# Nanobody substitutions against an anti-sigma factor antagonist

The target is the anti-sigma factor antagonist from Amycolatopsis.

Target sequence: MLERRGESGPRLRVRTGRPVPAVVVVHVDGEIDAMTSPELEAVVREAAAALPEVLVLDVHDVRFCGASGVGVLLRARDLVAAAGGTLRLAGAPAAVRRPLEVLGLAGEFETCTRAVVTLPAPRRPVEYDVWDAGFR

Starting nanobody, numbered sequentially rather than by an antibody scheme: QVQLVETGGGLVQAGGSLRLSCAASGNDYTFLIMGWFRQAPGKQRELVAAIFGNGDTYYADSVKGRFTISRDNTKGSVYLQMNSLKPEDTAVYYCAARFRFSDGSVRAYWGRGTQVTVSS

Modelled complex:
Amino acid sequence: MLERRGESGPRLRVRTGRPVPAVVVVHVDGEIDAMTSPELEAVVREAAAALPEVLVLDVHDVRFCGASGVGVLLRARDLVAAAGGTLRLAGAPAAVRRPLEVLGLAGEFETCTRAVVTLPAPRRPVEYDVWDAGFR
Amino acid sequence: QVQLVETGGGLVQAGGSLRLSCAASGNDYTFLIMGWFRQAPGKQRELVAAIFGNGDTYYADSVKGRFTISRDNTKGSVYLQMNSLKPEDTAVYYCAARFRFSDGSVRAYWGRGTQVTVSS
């Protein structure tokens, strides 16, 4: 639907990587609003279906996250959890943190550093470099 | 403890149909998600379709409109109906699933795979 914008670049760009079998990283660049949220949600559904133990939403390049974007983040967390994995936010800027804080949701997401994710028990914690510089 | 068994593979002419089944042994777990993956010679294994425990589905773009994933709630089996098959659908198809067990653990299982060959 929104693949063609007809102007200087898309308002949202989403890219997926799998640095190790247990981890899928979804890089989000731009604005998450009512018009772009369906695209993000579709990509997250694909990522969750690939059976990762951890799905990282790397949001450090998000410049805006409206109410619909918060909704997508919550549904993404719930979908990944329903599939037996864990969703983590990486690099959340003020554009993401402030809407979450205003809605009382600041503690509702697990986080990780942009460059590193730790796999959950029962394995010993292992750190992975999950950031993909090529998709910025 | 759990075994996934795929059935329904075989040889079919282009334009034909096949139905794959994935059955899981046992009944002391909660179904979380099942996916069908395929691997053609010389290619990486790819996700084809998945069904989540809440009934949500996913399809790869290459199979949308031709393949349908479904679950038999009575038997707990998961199916992949593959219509309008093309030679490029030729691959070994694997089912994979994740379950939650009564002790709270979550475990993933893979089937051994079933060959699908689509001849022109």
């Amino acid at each position: 639907m929104l693949e063609r914008r007809g102007e200087s670049g898309p308002r949202l760009r989403v890219r997926t990587g799998r640095p190790v079998p247990a981890v899928v990283v979804v890089h989000v660049d731009g604005e998450i609003d009512a018009m772009t949220s369906p695209e993000l949600e579709a990509v997250v559904r694909e990522a969750a279906a690939a059976l990762p133990e951890v799905l990282v939403l790397d949001v450090h390049d998000v410049r805006f996250c409206g109410a619909s974007g918060v909704g997508v983040l919550l549904r993404a967390r719930d979908l990944v959890a329903a599939a037996g994995g864990t969703l983590r936010l990486a690099g959340a800027p003020a554009a993401v943190r402030r809407p979450l804080e205003v809605l009382g949701l600041a503690g509702e997401f697990e986080t990780c550093t942009r460059a590193v994710v730790t796999l959950p028990a029962p394995r010993r914690p292992v750190e992975y470099d999950v950031w993909d510089a090529g998709f910025r | 403890q759990v075994q996934l068994v795929e059935t329904g593979g075989g040889l079919v002419q282009a334009g034909g149909s096949l139905r794959l089944s994935c059955a899981a042994s046992g009944n002391d777990y909660t179904f979380l998600i099942m996916g069908w993956f395929r691997q053609a010679p010389g290619k990486q294994r790819e996700l084809v379709a998945a069904i989540f425990g809440n009934g949500d589905t996913y399809y790869a773009d290459s199979v949308k409109g031709r393949f349908t994933i479904s679950r038999d709630n009575t038997k707990g089996s998961v199916y992949l109906q593959m219509n309008s098959l093309k030679p490029e659908d030729t691959a070994v198809y694997y089912c994979a699933a994740r379950f939650r067990f009564s002790d709270g653990s979550v475990r993933a299982y893979w089937g051994r795979g079933t060959q699908v060959t689509v001849s022109s």

The structures and binding effects described here, however plausible, are computed and not measured.

## Trial 1: Y58R

How does Y58R change predicted binding to the target?

Result: It erodes predicted binding severely. In CDR2, binder Y58 lies against target R45, E46 and A49 and hydrogen-bonds to E46. With arginine, the nanobody cannot be placed reliably, perhaps because target R45 repels the new charge. The starting design remains the template, meaning the best design so far.

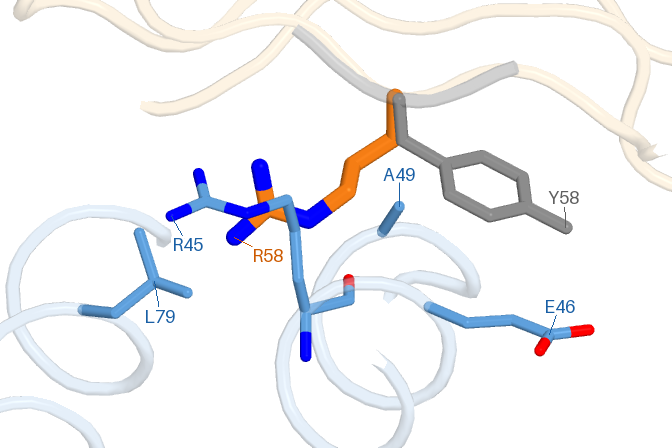
Y58R overlaid on the template's pose near target R45, E46 and A49, with the old side chain gray, the new one orange and target residues blue. Each close-up shows one of several predicted models, with close polar atoms joined by dashes; some don't hold up in repeat predictions, and the text doesn't count them.

## Trial 2: F52I/V106Y

How would F52I/V106Y change the modelled interaction?

Result: It is predicted to weaken it greatly. Binder F52 covers a hydrophobic patch of target A48, A49, L79 and A83, while binder V106 grazes target G84. No dependable binding mode emerges. Isoleucine may cover too little, or tyrosine may crowd the target loop.

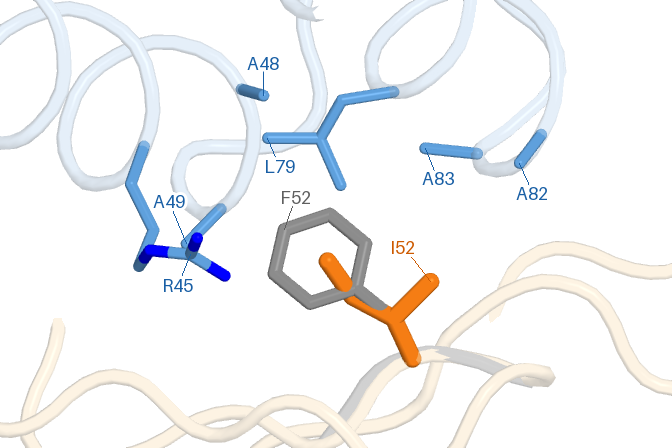
F52I overlaid on the template's pose near target A48, A49, L79 and A83.

## Trial 3: Y58N/R98L

Would Y58N/R98L tighten or loosen the predicted grip?

Result: Loosen it sharply, in the prediction. Binder R98, in CDR3, hydrogen-bonds to the backbone of target L51, P52 and A83, which a leucine side chain cannot do. The binder also loses its Y58 ring, so either substitution could explain the now uncertain pose.

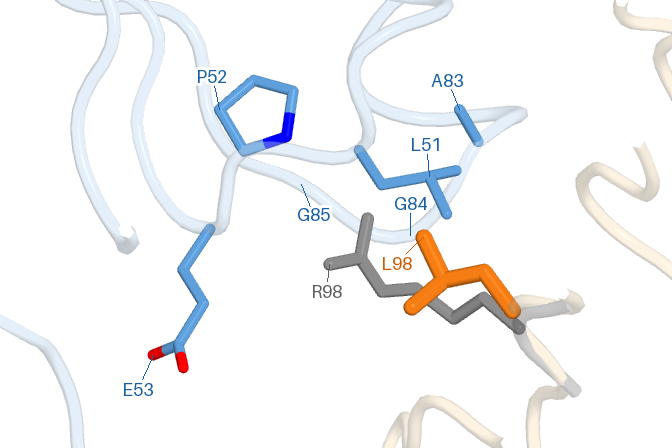
R98L overlaid on the template's pose near target L51, P52 and A83.

## Trial 4: L32P/R100Y

Any predicted binding penalty from L32P/R100Y?

Result: Yes, a large one is predicted. Binder L32 rests against target A83, and binder R100 just reaches target A81. The variant has no reliable placement. Proline might distort CDR1, but its effect cannot be separated from the tyrosine's.

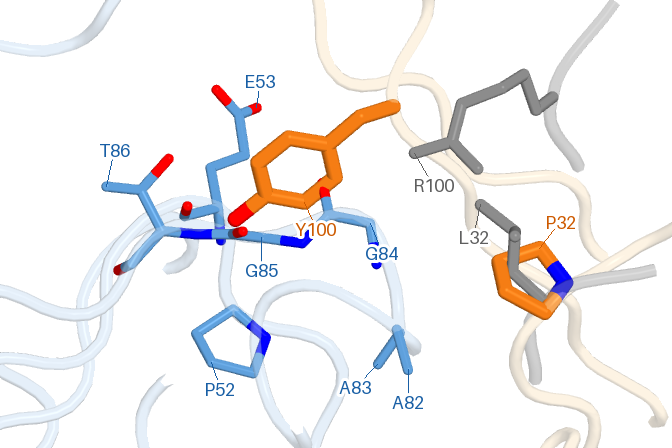
L32P/R100Y overlaid on the template's pose near target A82, A83 and G84.

## Trial 5: L32F

How does L32F change predicted binding?

Result: It erodes predicted binding. Binder L32 meets target A83, whereas phenylalanine keeps no stable contact. Both are hydrophobic, which suggests that shape matters here.

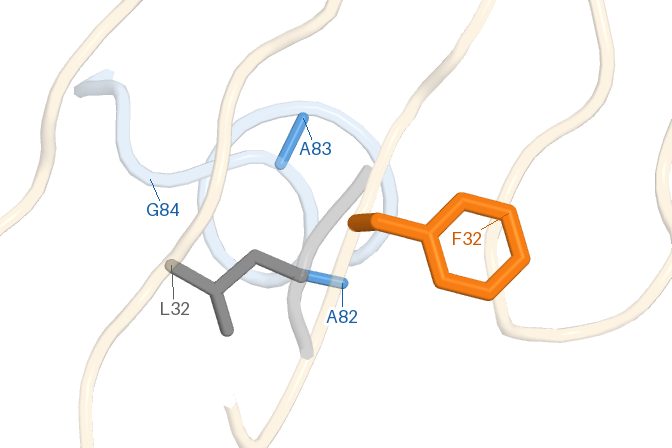
L32F beside target A82, A83 and G84.

## Trial 6: D56L/T57D

How would D56L/T57D change the modelled interaction?

Result: It is predicted to strengthen it. In CDR2, binder position 56 trades a salt bridge with target R45 for packing against it. Binder position 57, which only brushes that arginine as threonine, gains a backbone hydrogen bond to it. Leucine may suit arginine's hydrocarbon stem, and exposed salt bridges often contribute little, but neither substitution is tested alone. Both enter the template.

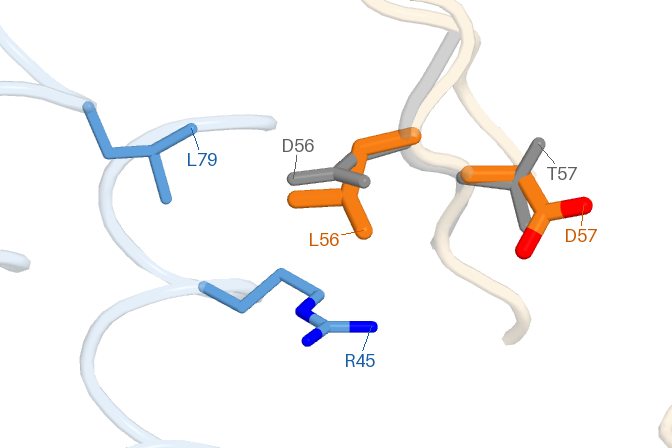
D56L/T57D beside target R45 and L79.

## Trial 7: Y58W

Would Y58W tighten or loosen the predicted grip?

Result: Loosen it greatly, as modelled. Binder Y58 touches target E46 and A49 and hydrogen-bonds to E46. Tryptophan touches both and reaches target R45, but lacks the bond. Either that loss or the extra bulk against the helix could be responsible.

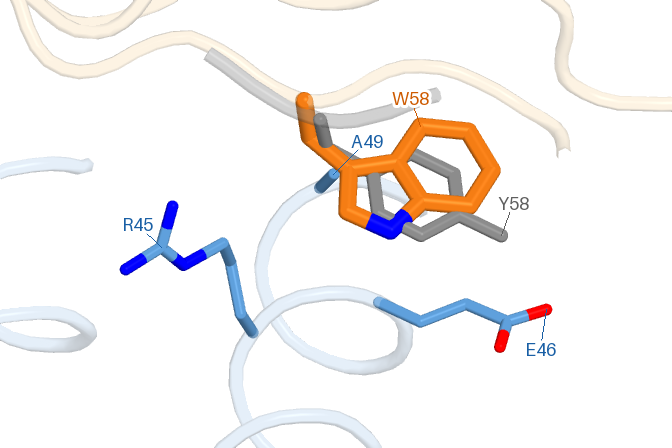
Y58W beside target R45, E46 and A49.

## Trial 8: V106I

Any predicted binding penalty from V106I?

Result: Essentially none is predicted, and no bonus either. The longer side chain turns a glancing touch on target G84 into packing, apparently too little to matter. The template keeps V106.

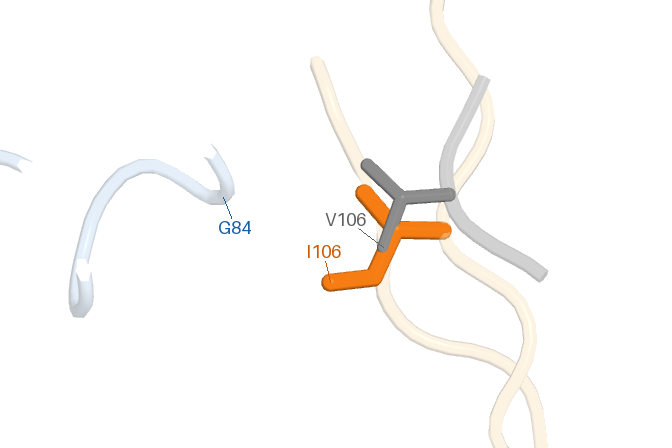
V106I beside target G84.

## Trial 9: L32I/L56R

Briefly, how does L32I/L56R change predicted binding?

Result: It erodes predicted binding badly. Binder L32 and L56 lie against target A83 and R45, respectively, and the variant finds no convincing pose. The new arginine may repel target R45, while the differently branched isoleucine may fit poorly.

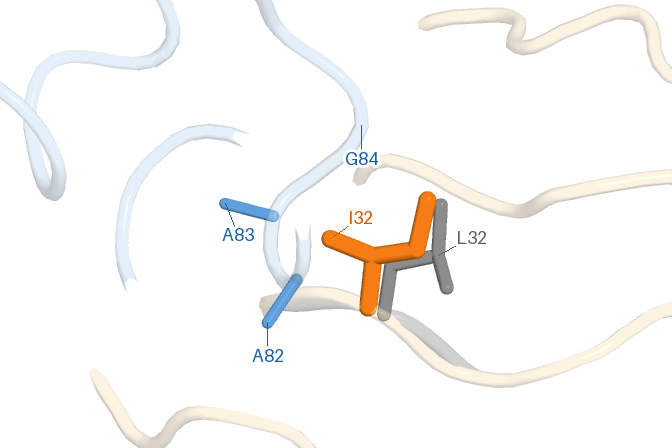
L32I overlaid on the template's pose near target A82, A83 and G84.

## Trial 10: Y58A

How would Y58A change the modelled interaction?

Result: It is expected to strengthen it, and Y58A joins the template. Alanine gives up tyrosine's contacts with target E46 and A49, including the hydrogen bond, and sits against target R45. Binder D61 also comes near target E46, pairing like charges. These contacts do not explain the gain, though a small residue may let the helix settle more comfortably. Since the hydrogen bond is dispensable, bulk becomes the likelier problem with tryptophan.

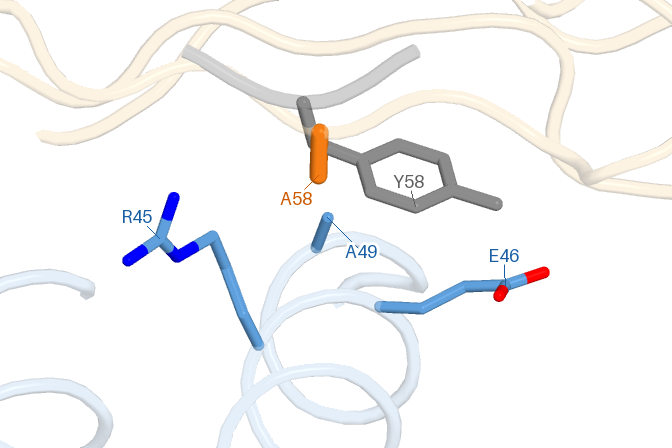
Y58A beside target R45, E46 and A49.

## Trial 11: L32V/R98M

Would L32V/R98M tighten or loosen the predicted grip?

Result: The prediction is a much looser grip, with no trustworthy pose. Valine has less reach than leucine toward target A83. Methionine keeps much of arginine's length but cannot donate its hydrogen bonds to the backbone of target L51, P52 and A83. Either loss may matter.

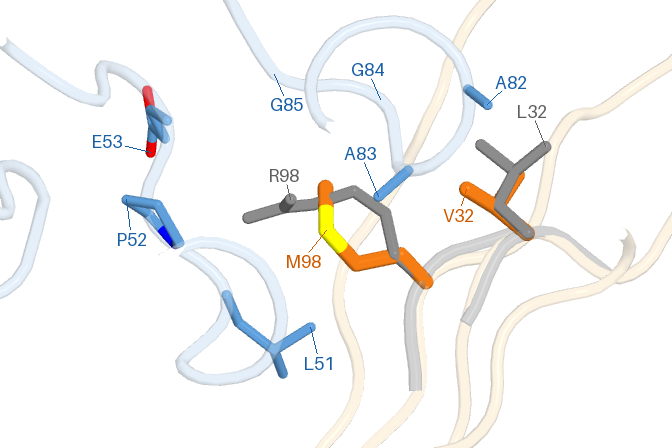
L32V/R98M overlaid on the template's pose near target L51, P52 and A83.

## Trial 12: D57T

Any predicted binding penalty from D57T?

Result: None to speak of, and no predicted bonus. In this template binder D57 only skims target R45, as does threonine, so the charge appears unimportant. The template keeps D57.

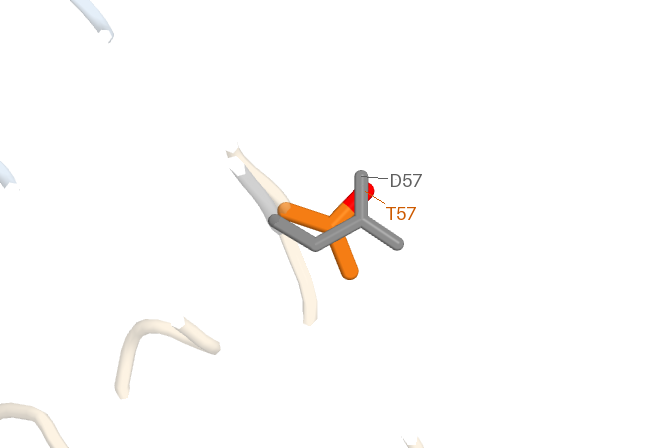
D57T, with no target residue close enough to be drawn.

## Trial 13: L32K/D57H

How does L32K/D57H change predicted binding?

Result: It erodes predicted binding heavily. Lysine retains leucine's contact with target A83 and adds target A82, while histidine, like aspartate, hardly meets target R45. A charge against nonpolar alanines may be costly, although histidine could also contribute.

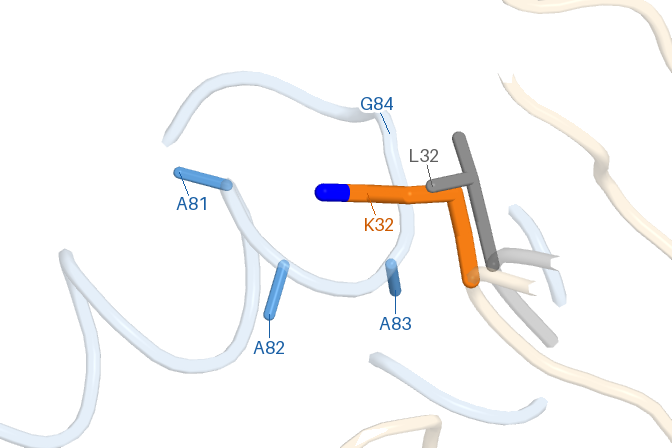
L32K beside target A81, A82, A83 and G84.

## Trial 14: A58R

How would A58R change the modelled interaction?

Result: It is predicted to weaken it drastically. Binder A58 sits against target R45, and arginine again leaves the pose unresolved. A long, positive side chain plausibly brings both crowding and repulsion.

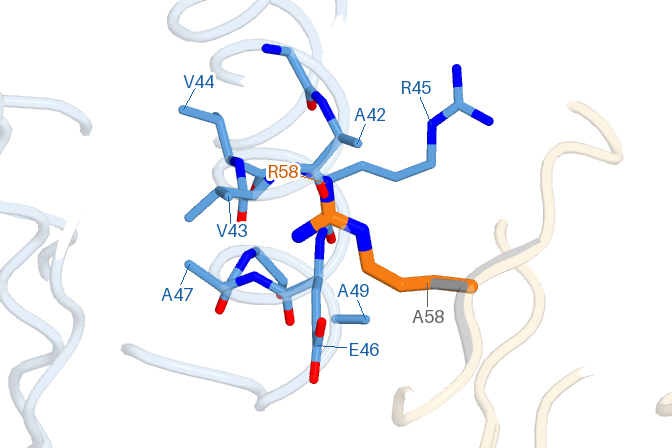
A58R overlaid on the template's pose near target R45, E46 and A49.

## Trial 15: L32G/I33F

Would L32G/I33F tighten or loosen the predicted grip?

Result: Loosen it greatly, by the prediction. Binder L32 contacts target A83, and binder I33 nestles among target A49, L51 and A83. The variant's placement is uncertain. Glycine removes a packing side chain, and phenylalanine may overfill the space next to it.

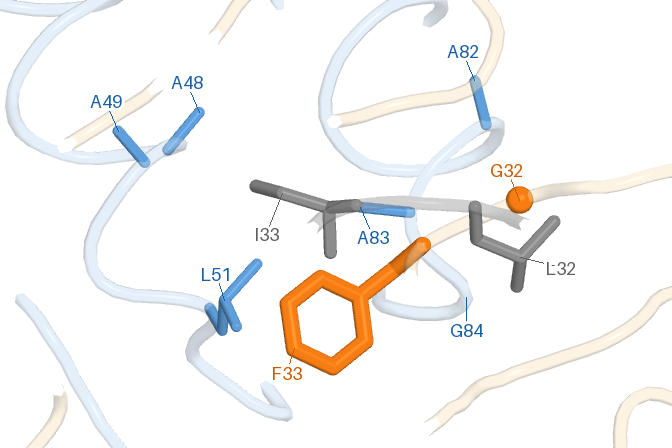
L32G/I33F beside target A49, L51 and A83.

## Trial 16: D57T/A108L

Any predicted binding penalty from D57T/A108L?

Result: None; it is a predicted bonus, and both substitutions enter the template. Binder position 57 still only brushes target R45. In CDR3, binder A108 has no lasting contact, whereas leucine lightly touches target L51. Because D57T alone changes little on the same template, A108L probably supplies the gain. It may extend the hydrophobic surface, though so faint a contact is an incomplete explanation.

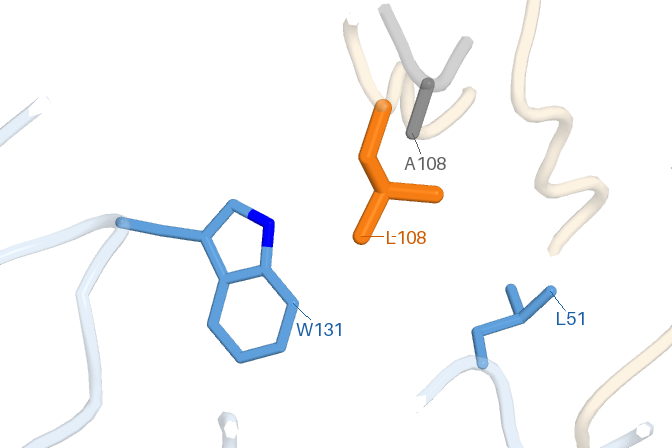
A108L beside target L51 and W131.

## Trial 17: L56N/R98L

How does L56N/R98L change predicted binding?

Result: It erodes predicted binding severely, and the template is unchanged. Binder L56 now only grazes target R45 and L79, while binder R98 hydrogen-bonds to the backbone of target L51 and A83 and lies against L51 and G84. The variant cannot be placed with confidence. Losing those hydrogen bonds is a plausible cause, as in the other R98 replacements, but the polar asparagine may also contribute.

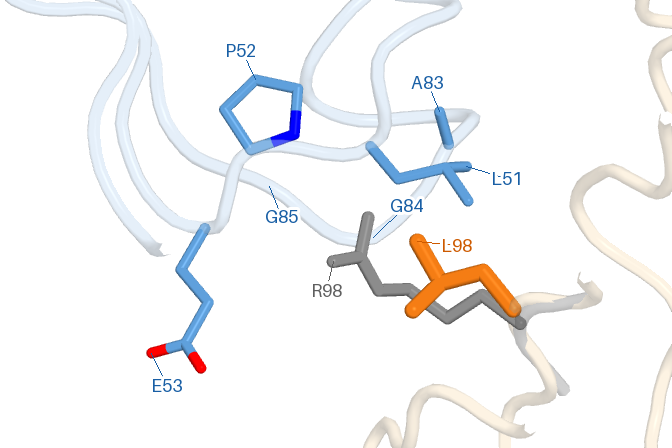
R98L overlaid on the template's pose near target L51, A83 and G84.

## The design with D56L/Y58A/A108L

The best design overall carries D56L/Y58A/A108L, with position 57 back to threonine. It is predicted to bind far better than the start, and its interface is modelled with confidence.

Final sequence: QVQLVETGGGLVQAGGSLRLSCAASGNDYTFLIMGWFRQAPGKQRELVAAIFGNGLTAYADSVKGRFTISRDNTKGSVYLQMNSLKPEDTAVYYCAARFRFSDGSVRLYWGRGTQVTVSS

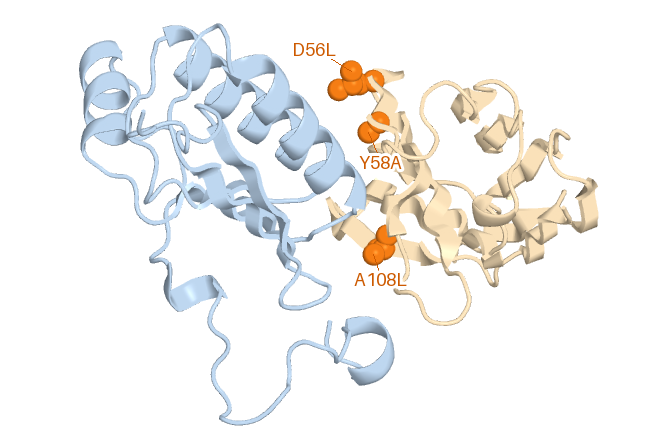
The final complex, with the target pale blue, the binder pale orange and side chains that differ from the start as orange spheres.

## What this target wants from a binder

The predictions favor hydrophobic cover for two alanine-rich target helices and the neighboring loop. Binder L32, I33 and F52 converge on target A83, with I33 and F52 also reaching target A49. Binder L47 and A50 add to the packing at target A49, and binder F37 covers target A50 and L51. Binder R98 supplies hydrogen bonds to the backbone of target L51 and A83.

Near target R45, the predictions favor a small alanine at binder position 58 and a nonpolar leucine at 56, although that leucine is never tested alone. Binder position 57 accepts threonine or aspartate, 106 accepts valine or isoleucine, and 108 appears to prefer leucine to alanine.

They disfavor arginine or tryptophan at binder position 58 and phenylalanine at 32. Every paired change that replaces binder L32, I33, F52, L56 or R98 also fares far worse, so keeping these side chains is the cautious choice, even though their individual contributions remain unresolved.